# Reshaping a helical minibinder against a GAF domain

The binder covered a largely nonpolar surface of strands, loops and helices, edged by charged side chains, on a GAF domain-containing protein from Gammaproteobacteria. All structures and binding changes described here came from computation, and none was tested at the bench.

Target sequence: MSENIAAIYKKLHDEMQNKVAIKLFTIMVLDPIEVTAKRAFTSHPTEYPTSGSKPTLVNRWSAQVIDNKTTFIANTTEEFADVFGDWKLINQLGCSSAVNIPVLKNGIVIGTVNVLDIENYFTKERVELLEAIVQEHTPELQQAFSNSLVSN

Starting binder sequence: SIDEIIIAIFKALNQMIALFNAFAADDKFKNEDGEVDYDAVMEAMENTPEYKRLYQRYRRLLEALKKAKE

Predicted starting complex, target first:
Amino acid sequence: MSENIAAIYKKLHDEMQNKVAIKLFTIMVLDPIEVTAKRAFTSHPTEYPTSGSKPTLVNRWSAQVIDNKTTFIANTTEEFADVFGDWKLINQLGCSSAVNIPVLKNGIVIGTVNVLDIENYFTKERVELLEAIVQEHTPELQQAFSNSLVSN
Amino acid sequence: SIDEIIIAIFKALNQMIALFNAFAADDKFKNEDGEVDYDAVMEAMENTPEYKRLYQRYRRLLEALKKAKE
């Protein structure tokens, strides 16, 4: 089961890399039981390990991504530094842009697919392509997110 | 099903967050810089019948999930 979950995340990551080269890729699963966001997959396990979790915060980012179910796009560090406490580490990894794509089930955001790259990397066209890839993989992601919550 | 219970837990939690946001919009909970006093909002919200009802539902759903996983 956990091997199947990891394969689902790797398949998504591989497809995104084939179509849009991305420096940093993570998947966060929202845990409504612990009231945290848990990192389920990472391209950079040293800097962003899967053992990490964050308390769910109420700020402009969560209002946009979770409440309004809208992709967050920041193409400079200034655009994300007030909502990403780790912005310095992001910059150290060579990234100055970020996109967080919500994954929905039954109209509720249950997790996010997160991609980061150099300043101004996420053009409208790139974001639309990434959103389409997430949409294609949504049934598998829904299953993976649900299974990760059950197995805890 | 377990999936249905998890979705219901999300809904209850999101309703409590929405209630928090409604309280936080009141200027009496904001400092001179417009920053929300989280503790003041939580204290005011926790004492309402609406919050207490949402929290009870949330807790019952957590128990239902635990039983469904057995």

The binder's first helix made most of the contacts, with Phe10 nestled among target Leu30, Pro32, Ile108 and Ile110. Its third helix rested against target Ile33 and Val150. Each variant was built on and compared with the template, meaning the best design so far. All changes were in the binder, and residues belong to the binder unless labelled as the target's.

## Aspartate 3 to asparagine, isoleucine 6 to leucine, isoleucine 7 to glutamate, phenylalanine 10 to leucine

The modelled interface deteriorated sharply, and the binder could not be placed reliably. Asparagine removed the charge behind Asp3's salt bridge to target Lys105, while leucine offered less surface to the nonpolar patch around Phe10. Either could have contributed.

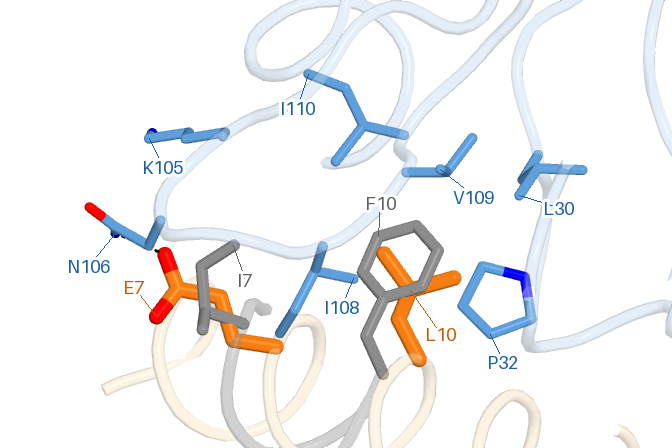
Phenylalanine 10 to leucine and isoleucine 7 to glutamate near target Leu30, Pro32, Lys105 and Ile108, with old side chains gray, new ones orange and target residues blue. Here and below, any dashes link polar atoms that lie close in one sampled model; the text counts only contacts that most of the models share.

## Isoleucine 2 to alanine, phenylalanine 10 to tryptophan, asparagine 21 to glutamine, leucine 62 to threonine

This variant was predicted to be very harmful and had no dependable docked position. Threonine put a small, polar group where Leu62 had met target Ile33, and tryptophan enlarged a central side chain. Their effects could not be separated from the other changes.

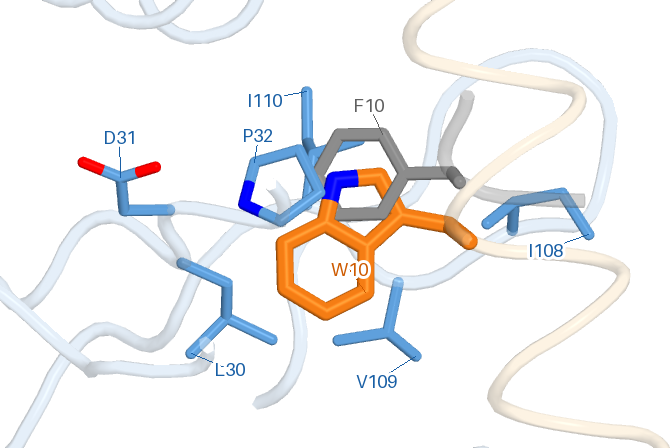
Phenylalanine 10 to tryptophan beside target Leu30, Pro32, Ile108 and Ile110.

## Asparagine 21 to histidine, lysine 69 to leucine

The pair caused a steep predicted decline, leaving the binding mode uncertain. Asn21 had only grazed target Val58 and Asp67, but Lys69 had hydrogen-bonded to the backbone of target Val150, which a leucine side chain cannot do.

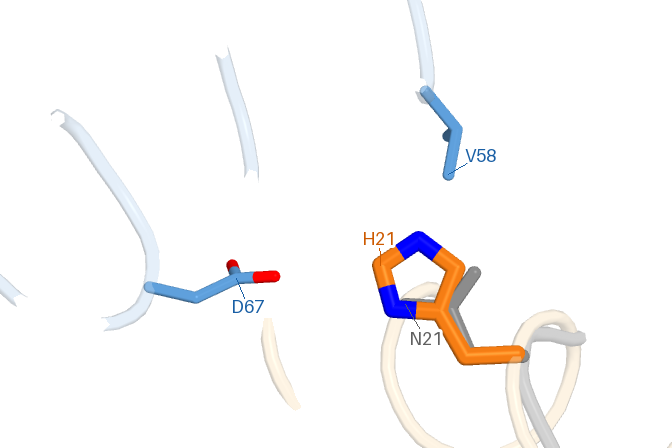
Asparagine 21 to histidine near target Val58 and Asp67, overlaid on the template's pose.

## Isoleucine 6 to leucine, leucine 13 to phenylalanine

The modelled interface became much poorer. Phe13 kept the contacts with target Pro32 and Val35 and reached target Thr56. However, Leu6 no longer lay against target Leu149, and Tyr58 lost its hydrogen bond to the backbone of target Ile33. The larger ring may have shifted the binder, despite fresh contacts from Phe10 and Ile17.

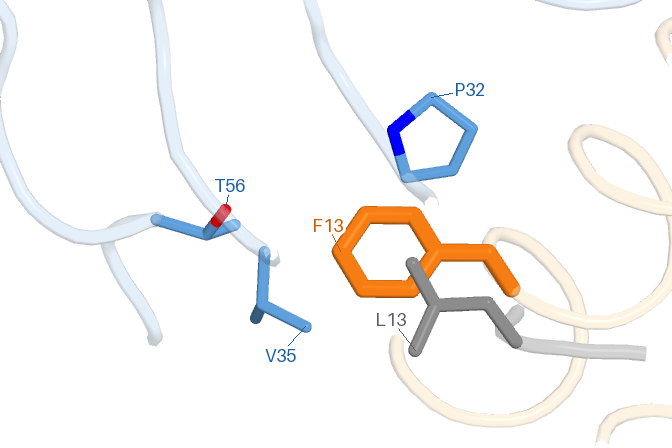
Leucine 13 to phenylalanine beside target Pro32, Val35 and Thr56.

## Isoleucine 6 to threonine, asparagine 14 to serine

These changes were predicted to do severe harm, and no trustworthy arrangement emerged. Ile6 had covered target Leu149, while Asn14 had skimmed target Ile108. Both replacements were smaller and favor helices less, which may have loosened the fit.

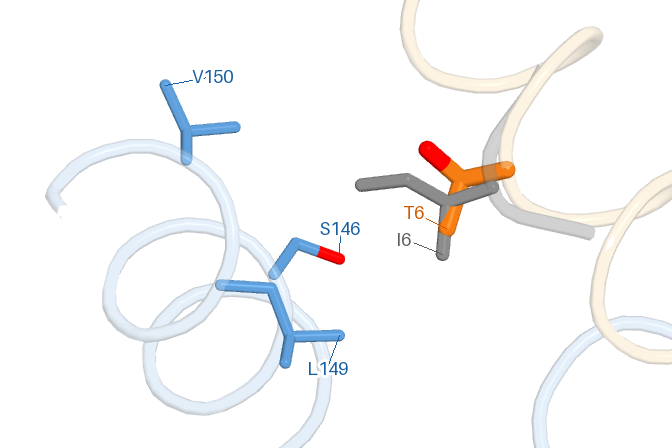
Isoleucine 6 to threonine near target Ser146, Leu149 and Val150, overlaid on the template's pose.

## Lysine 11 to aspartate, lysine 69 to glycine

A large predicted loss followed, with the binder's placement unresolved. Lys11 had leaned on target Ile108, an unlikely partner for a short, charged aspartate. Glycine removed the side chain that had engaged target Val150.

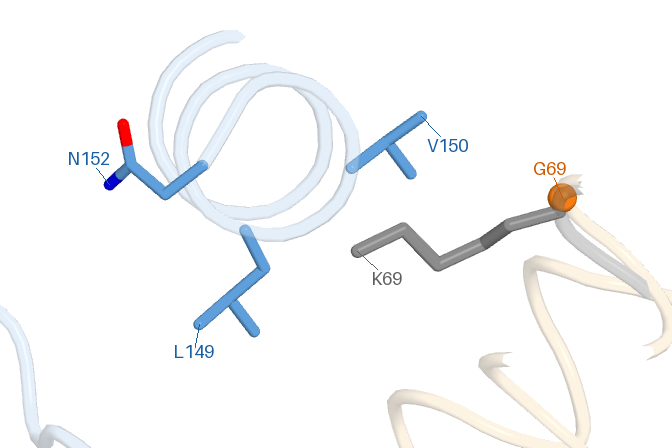
Lysine 69 to glycine near target Leu149, Val150 and Asn152.

## Aspartate 3 to asparagine, tyrosine 58 to phenylalanine

Though conservative, the pair was predicted to be very harmful and gave no reliable complex. It removed both the charge facing target Lys105 and the hydroxyl that had bonded to the backbone of target Pro32 and Ile33. These polar links may have held the starting binder in register.

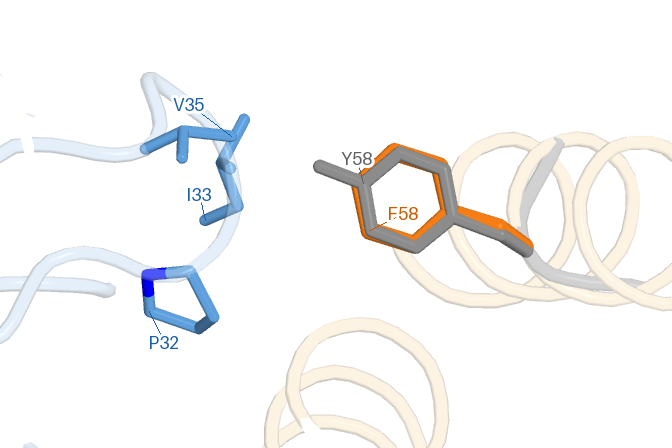
Tyrosine 58 to phenylalanine near target Pro32, Ile33 and Val35, overlaid on the template's pose.

## Isoleucine 7 to valine, leucine 13 to tyrosine, leucine 62 to isoleucine, leucine 65 to phenylalanine

The modelled interface deteriorated greatly. Val7 fell short of target Lys105, and Tyr13 kept target Pro32 but lost Val35. Ile62 and Phe65 still met target Ile33. As with phenylalanine at 13, position 6 left target Leu149 and Tyr58 lost its bond to target Ile33, suggesting that a ring at 13 disturbed the seating.

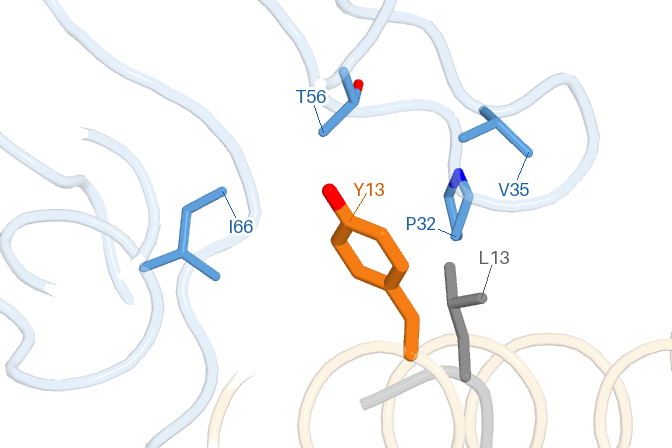
Leucine 13 to tyrosine near target Pro32, Val35, Thr56 and Ile66.

## Isoleucine 7 to leucine, phenylalanine 10 to tryptophan

Together these were predicted to be helpful, and the variant became the template. Leu7 extended beyond target Lys105 to Asn106 and Ile108. Trp10 gave up target Ile108 but reached Phe145 and Leu149, and it hydrogen-bonded to the backbone of target Leu30. Tryptophan's broad ring carries an NH donor, suiting a nonpolar patch with an available backbone carbonyl.

Asn14 also gained a bond to the backbone of target Val109, while Asp3's salt bridge disappeared. Tryptophan's earlier failure had therefore probably reflected the changes accompanying it.

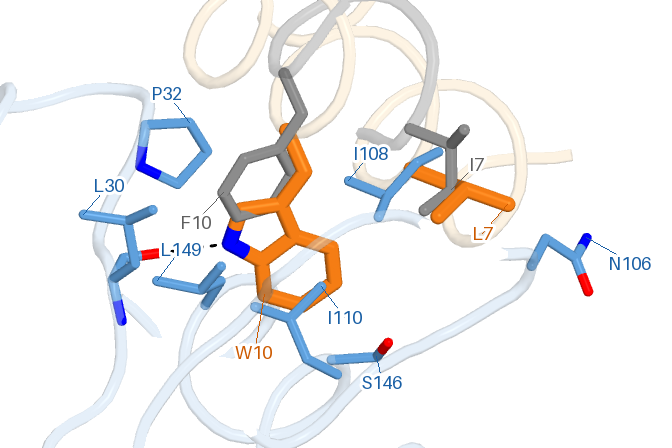
Phenylalanine 10 to tryptophan and isoleucine 7 to leucine among target Leu30, Pro32, Asn106, Ile108 and Leu149.

## Tryptophan 10 to phenylalanine, lysine 11 to alanine

The modelled interface deteriorated. Phe10 filled much of the same patch but lost target Phe145 and the bond to target Leu30, and Asn14's bond to target Val109 also vanished. Ala11 only brushed target Ile108. The missing hydrogen bonds offered a plausible explanation.

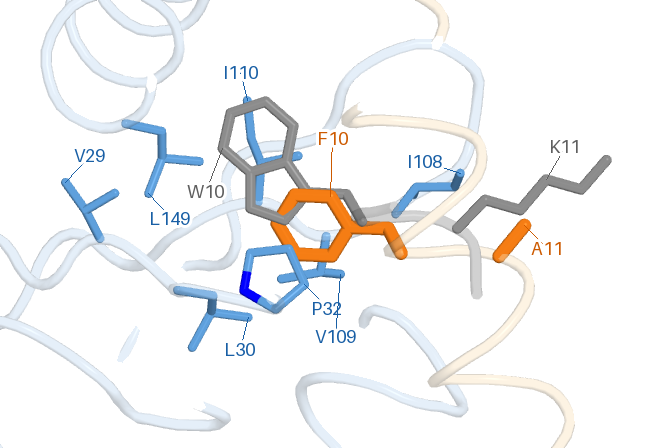
Tryptophan 10 to phenylalanine and lysine 11 to alanine near target Leu30, Pro32, Ile108 and Ile110.

## Isoleucine 6 to leucine, lysine 11 to alanine, tyrosine 38 to asparagine, tyrosine 58 to histidine

The modelled interface improved, and all these changes passed into the new template. Leu6 added target Ser146 to its contact with Leu149, Ala11 stayed against target Ile108, and His58 preserved the hydrogen bond to the backbone of target Pro32. In the second helix, Asn38 gave up tyrosine's backbone bond and close contact with target Val58, so the contacts did not fully explain the gain. Alanine's acceptance here pointed to the loss of tryptophan as the previous variant's problem.

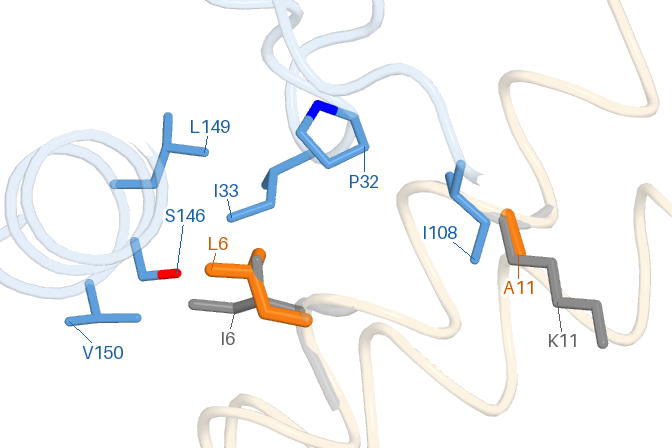
Isoleucine 6 to leucine and lysine 11 to alanine near target Ile108, Ser146, Leu149 and Val150.

## Glutamate 4 to aspartate, isoleucine 9 to leucine, asparagine 21 to histidine, lysine 69 to leucine

This set was predicted to be harmless but no better, so the template stayed. Position 4 made no lasting contact, Leu9 still met target Pro32, and Leu69 settled against target Val150. In this template Asn21 hydrogen-bonded to target Ser62, Asp67 and the backbone of Asn59, and histidine kept those bonds. The changes at 21 and 69 had been damaging in the starting design, so their effect apparently depended on the surrounding interface.

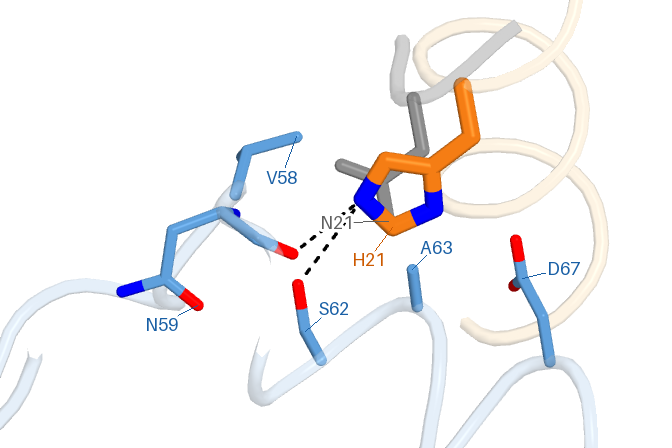
Asparagine 21 to histidine among target Val58, Asn59, Ser62, Ala63 and Asp67.

## Leucine 7 to isoleucine, alanine 18 to lysine, phenylalanine 20 to tyrosine, leucine 62 to phenylalanine

Predicted binding fell steeply. Ile7 retained target Lys105 but lost Asn106 and Ile108. Lys18 touched target Asp67 without a salt bridge, and the hydrogen bond from Ala18's backbone to that residue was gone. Tyr20 drew away from target Val58, while Phe62 remained on target Ile33. The return of Asp3's salt bridge evidently did not compensate.

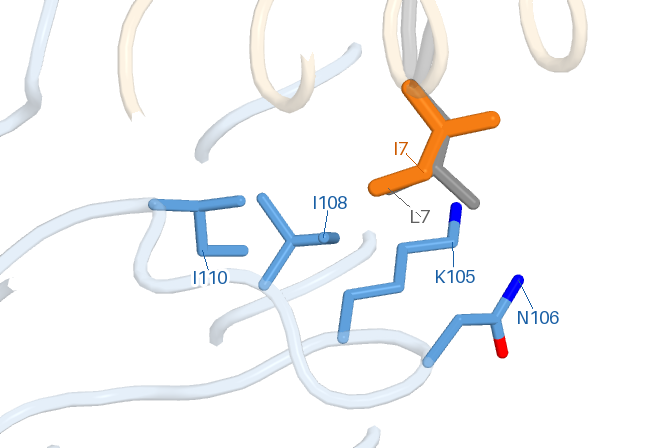
Leucine 7 to isoleucine near target Lys105, Asn106, Ile108 and Ile110.

## Leucine 13 to glutamine, asparagine 21 to histidine

The pair was predicted to be harmful. Gln13 still touched target Pro32, but placed a polar amide against its nonpolar ring. His21 kept the bond to target Ser62 and gained one to the backbone of Ala63, while losing those to target Asn59 and Asp67. Either position could have been responsible.

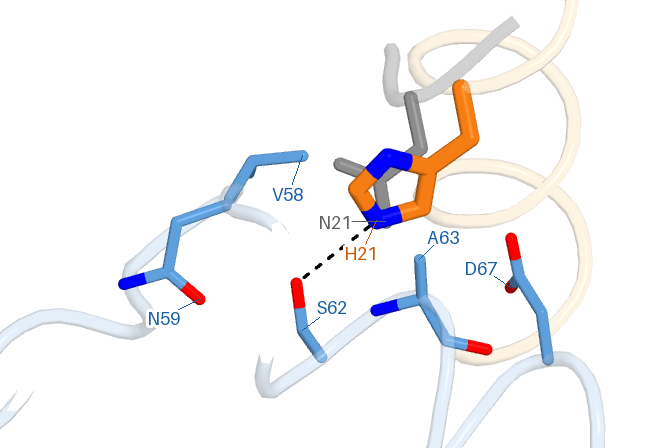
Asparagine 21 to histidine beside target Asn59, Ser62, Ala63 and Asp67.

## Isoleucine 2 to threonine, leucine 13 to lysine, alanine 18 to tyrosine, asparagine 21 to aspartate

A major deterioration appeared in the modelled interface. Thr2 loosened the contact with target Val150, and Lys13 left target Pro32 for hydrogen bonds to the nearby target backbone. Tyr18 lost the backbone-mediated bond to target Asp67, and Asp21 brought a negative charge close to that same aspartate, probably causing repulsion.

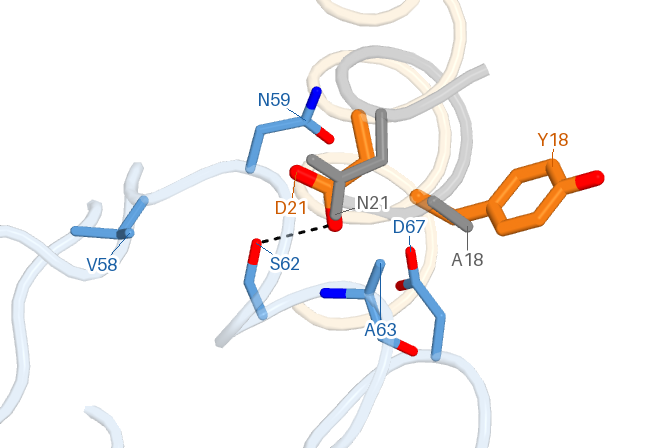
Asparagine 21 to aspartate and alanine 18 to tyrosine near target Ser62, Ala63 and Asp67.

## Phenylalanine 20 to glycine, aspartate 39 to proline

The prediction was essentially unchanged, and the template was retained. Removing the ring nearly abolished position 20's contact with target Val58, but Asn21 and Asn38 engaged that residue instead, perhaps making up the loss. Position 39 stayed clear of the target.

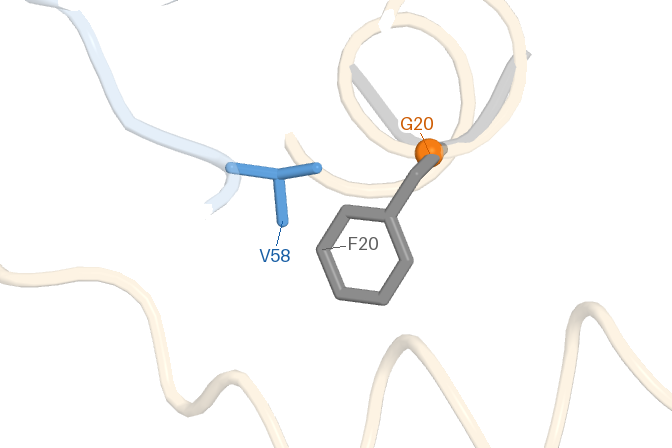
Phenylalanine 20 to glycine beside target Val58.

## Isoleucine 17 to leucine, asparagine 21 to histidine

These changes were predicted to weaken binding. Leu17 met target Thr56 and Ile66 as isoleucine had. His21 kept the bonds to target Ser62 and Asp67 but lost the one to the backbone of Asn59, and Asn14 lost its packing against target Val109. Histidine had been harmless when the Asn59 bond survived, hinting that this bond mattered.

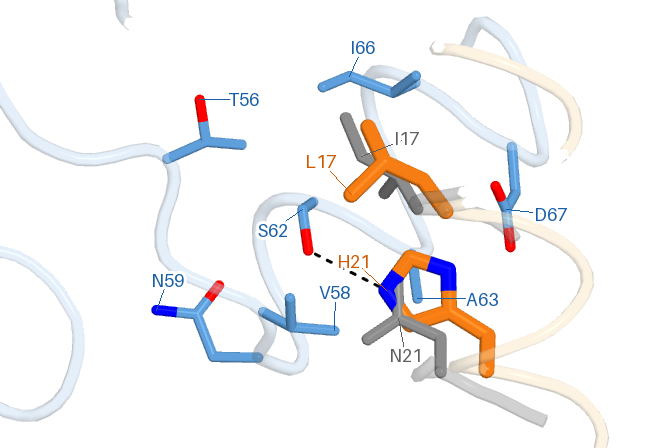
Isoleucine 17 to leucine and asparagine 21 to histidine near target Thr56, Asn59, Ile66 and Asp67.

## The final design

The best design carried Leu6, Leu7, Trp10, Ala11, Asn38 and His58. It was predicted to bind far better than the starting design, with a confidently modelled interface.

Final binder sequence: SIDEILLAIWAALNQMIALFNAFAADDKFKNEDGEVDNDAVMEAMENTPEYKRLYQRHRRLLEALKKAKE

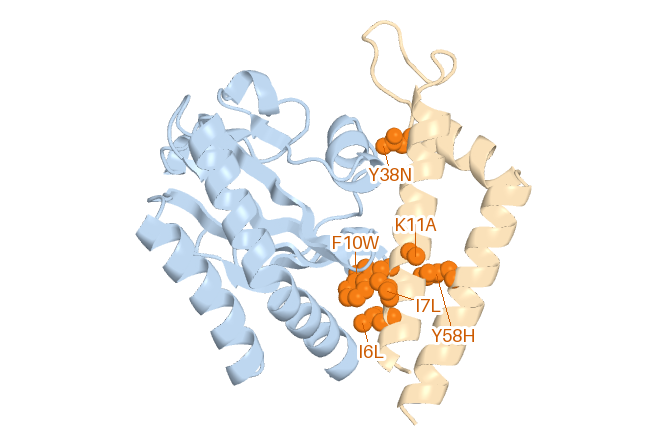
The final complex, with the target pale blue, the binder pale orange and side chains that differ from the start as orange spheres.

## What the target wants from a binder

The predictions favored tryptophan at binder position 10, covering the patch around target Leu30, Pro32, Ile110, Phe145 and Leu149 while bonding to the backbone. Around it they favored aliphatic side chains: leucine at 6 against target Leu149, at 7 against target Ile108, at 13 against target Pro32, and at 62 and 65 against target Ile33, with isoleucine at 17 against target Thr56 and Ile66.

They also favored neutral hydrogen-bonding groups: Asn14 for the backbone of target Val109, Asn21 for target Asn59, Ser62 and Asp67, and histidine at 58 for the backbone of target Pro32. Alanine at 18 kept its backbone bonded to target Asp67. Lys11, the Phe20 ring and the Asp3 salt bridge appeared dispensable once the rest was in place.

The predictions disfavored variants with aromatic or polar residues at 13, bulky residues at 18, or a negative charge beside target Asp67. Because every variant combined changes, these preferences remain inferences about individual positions.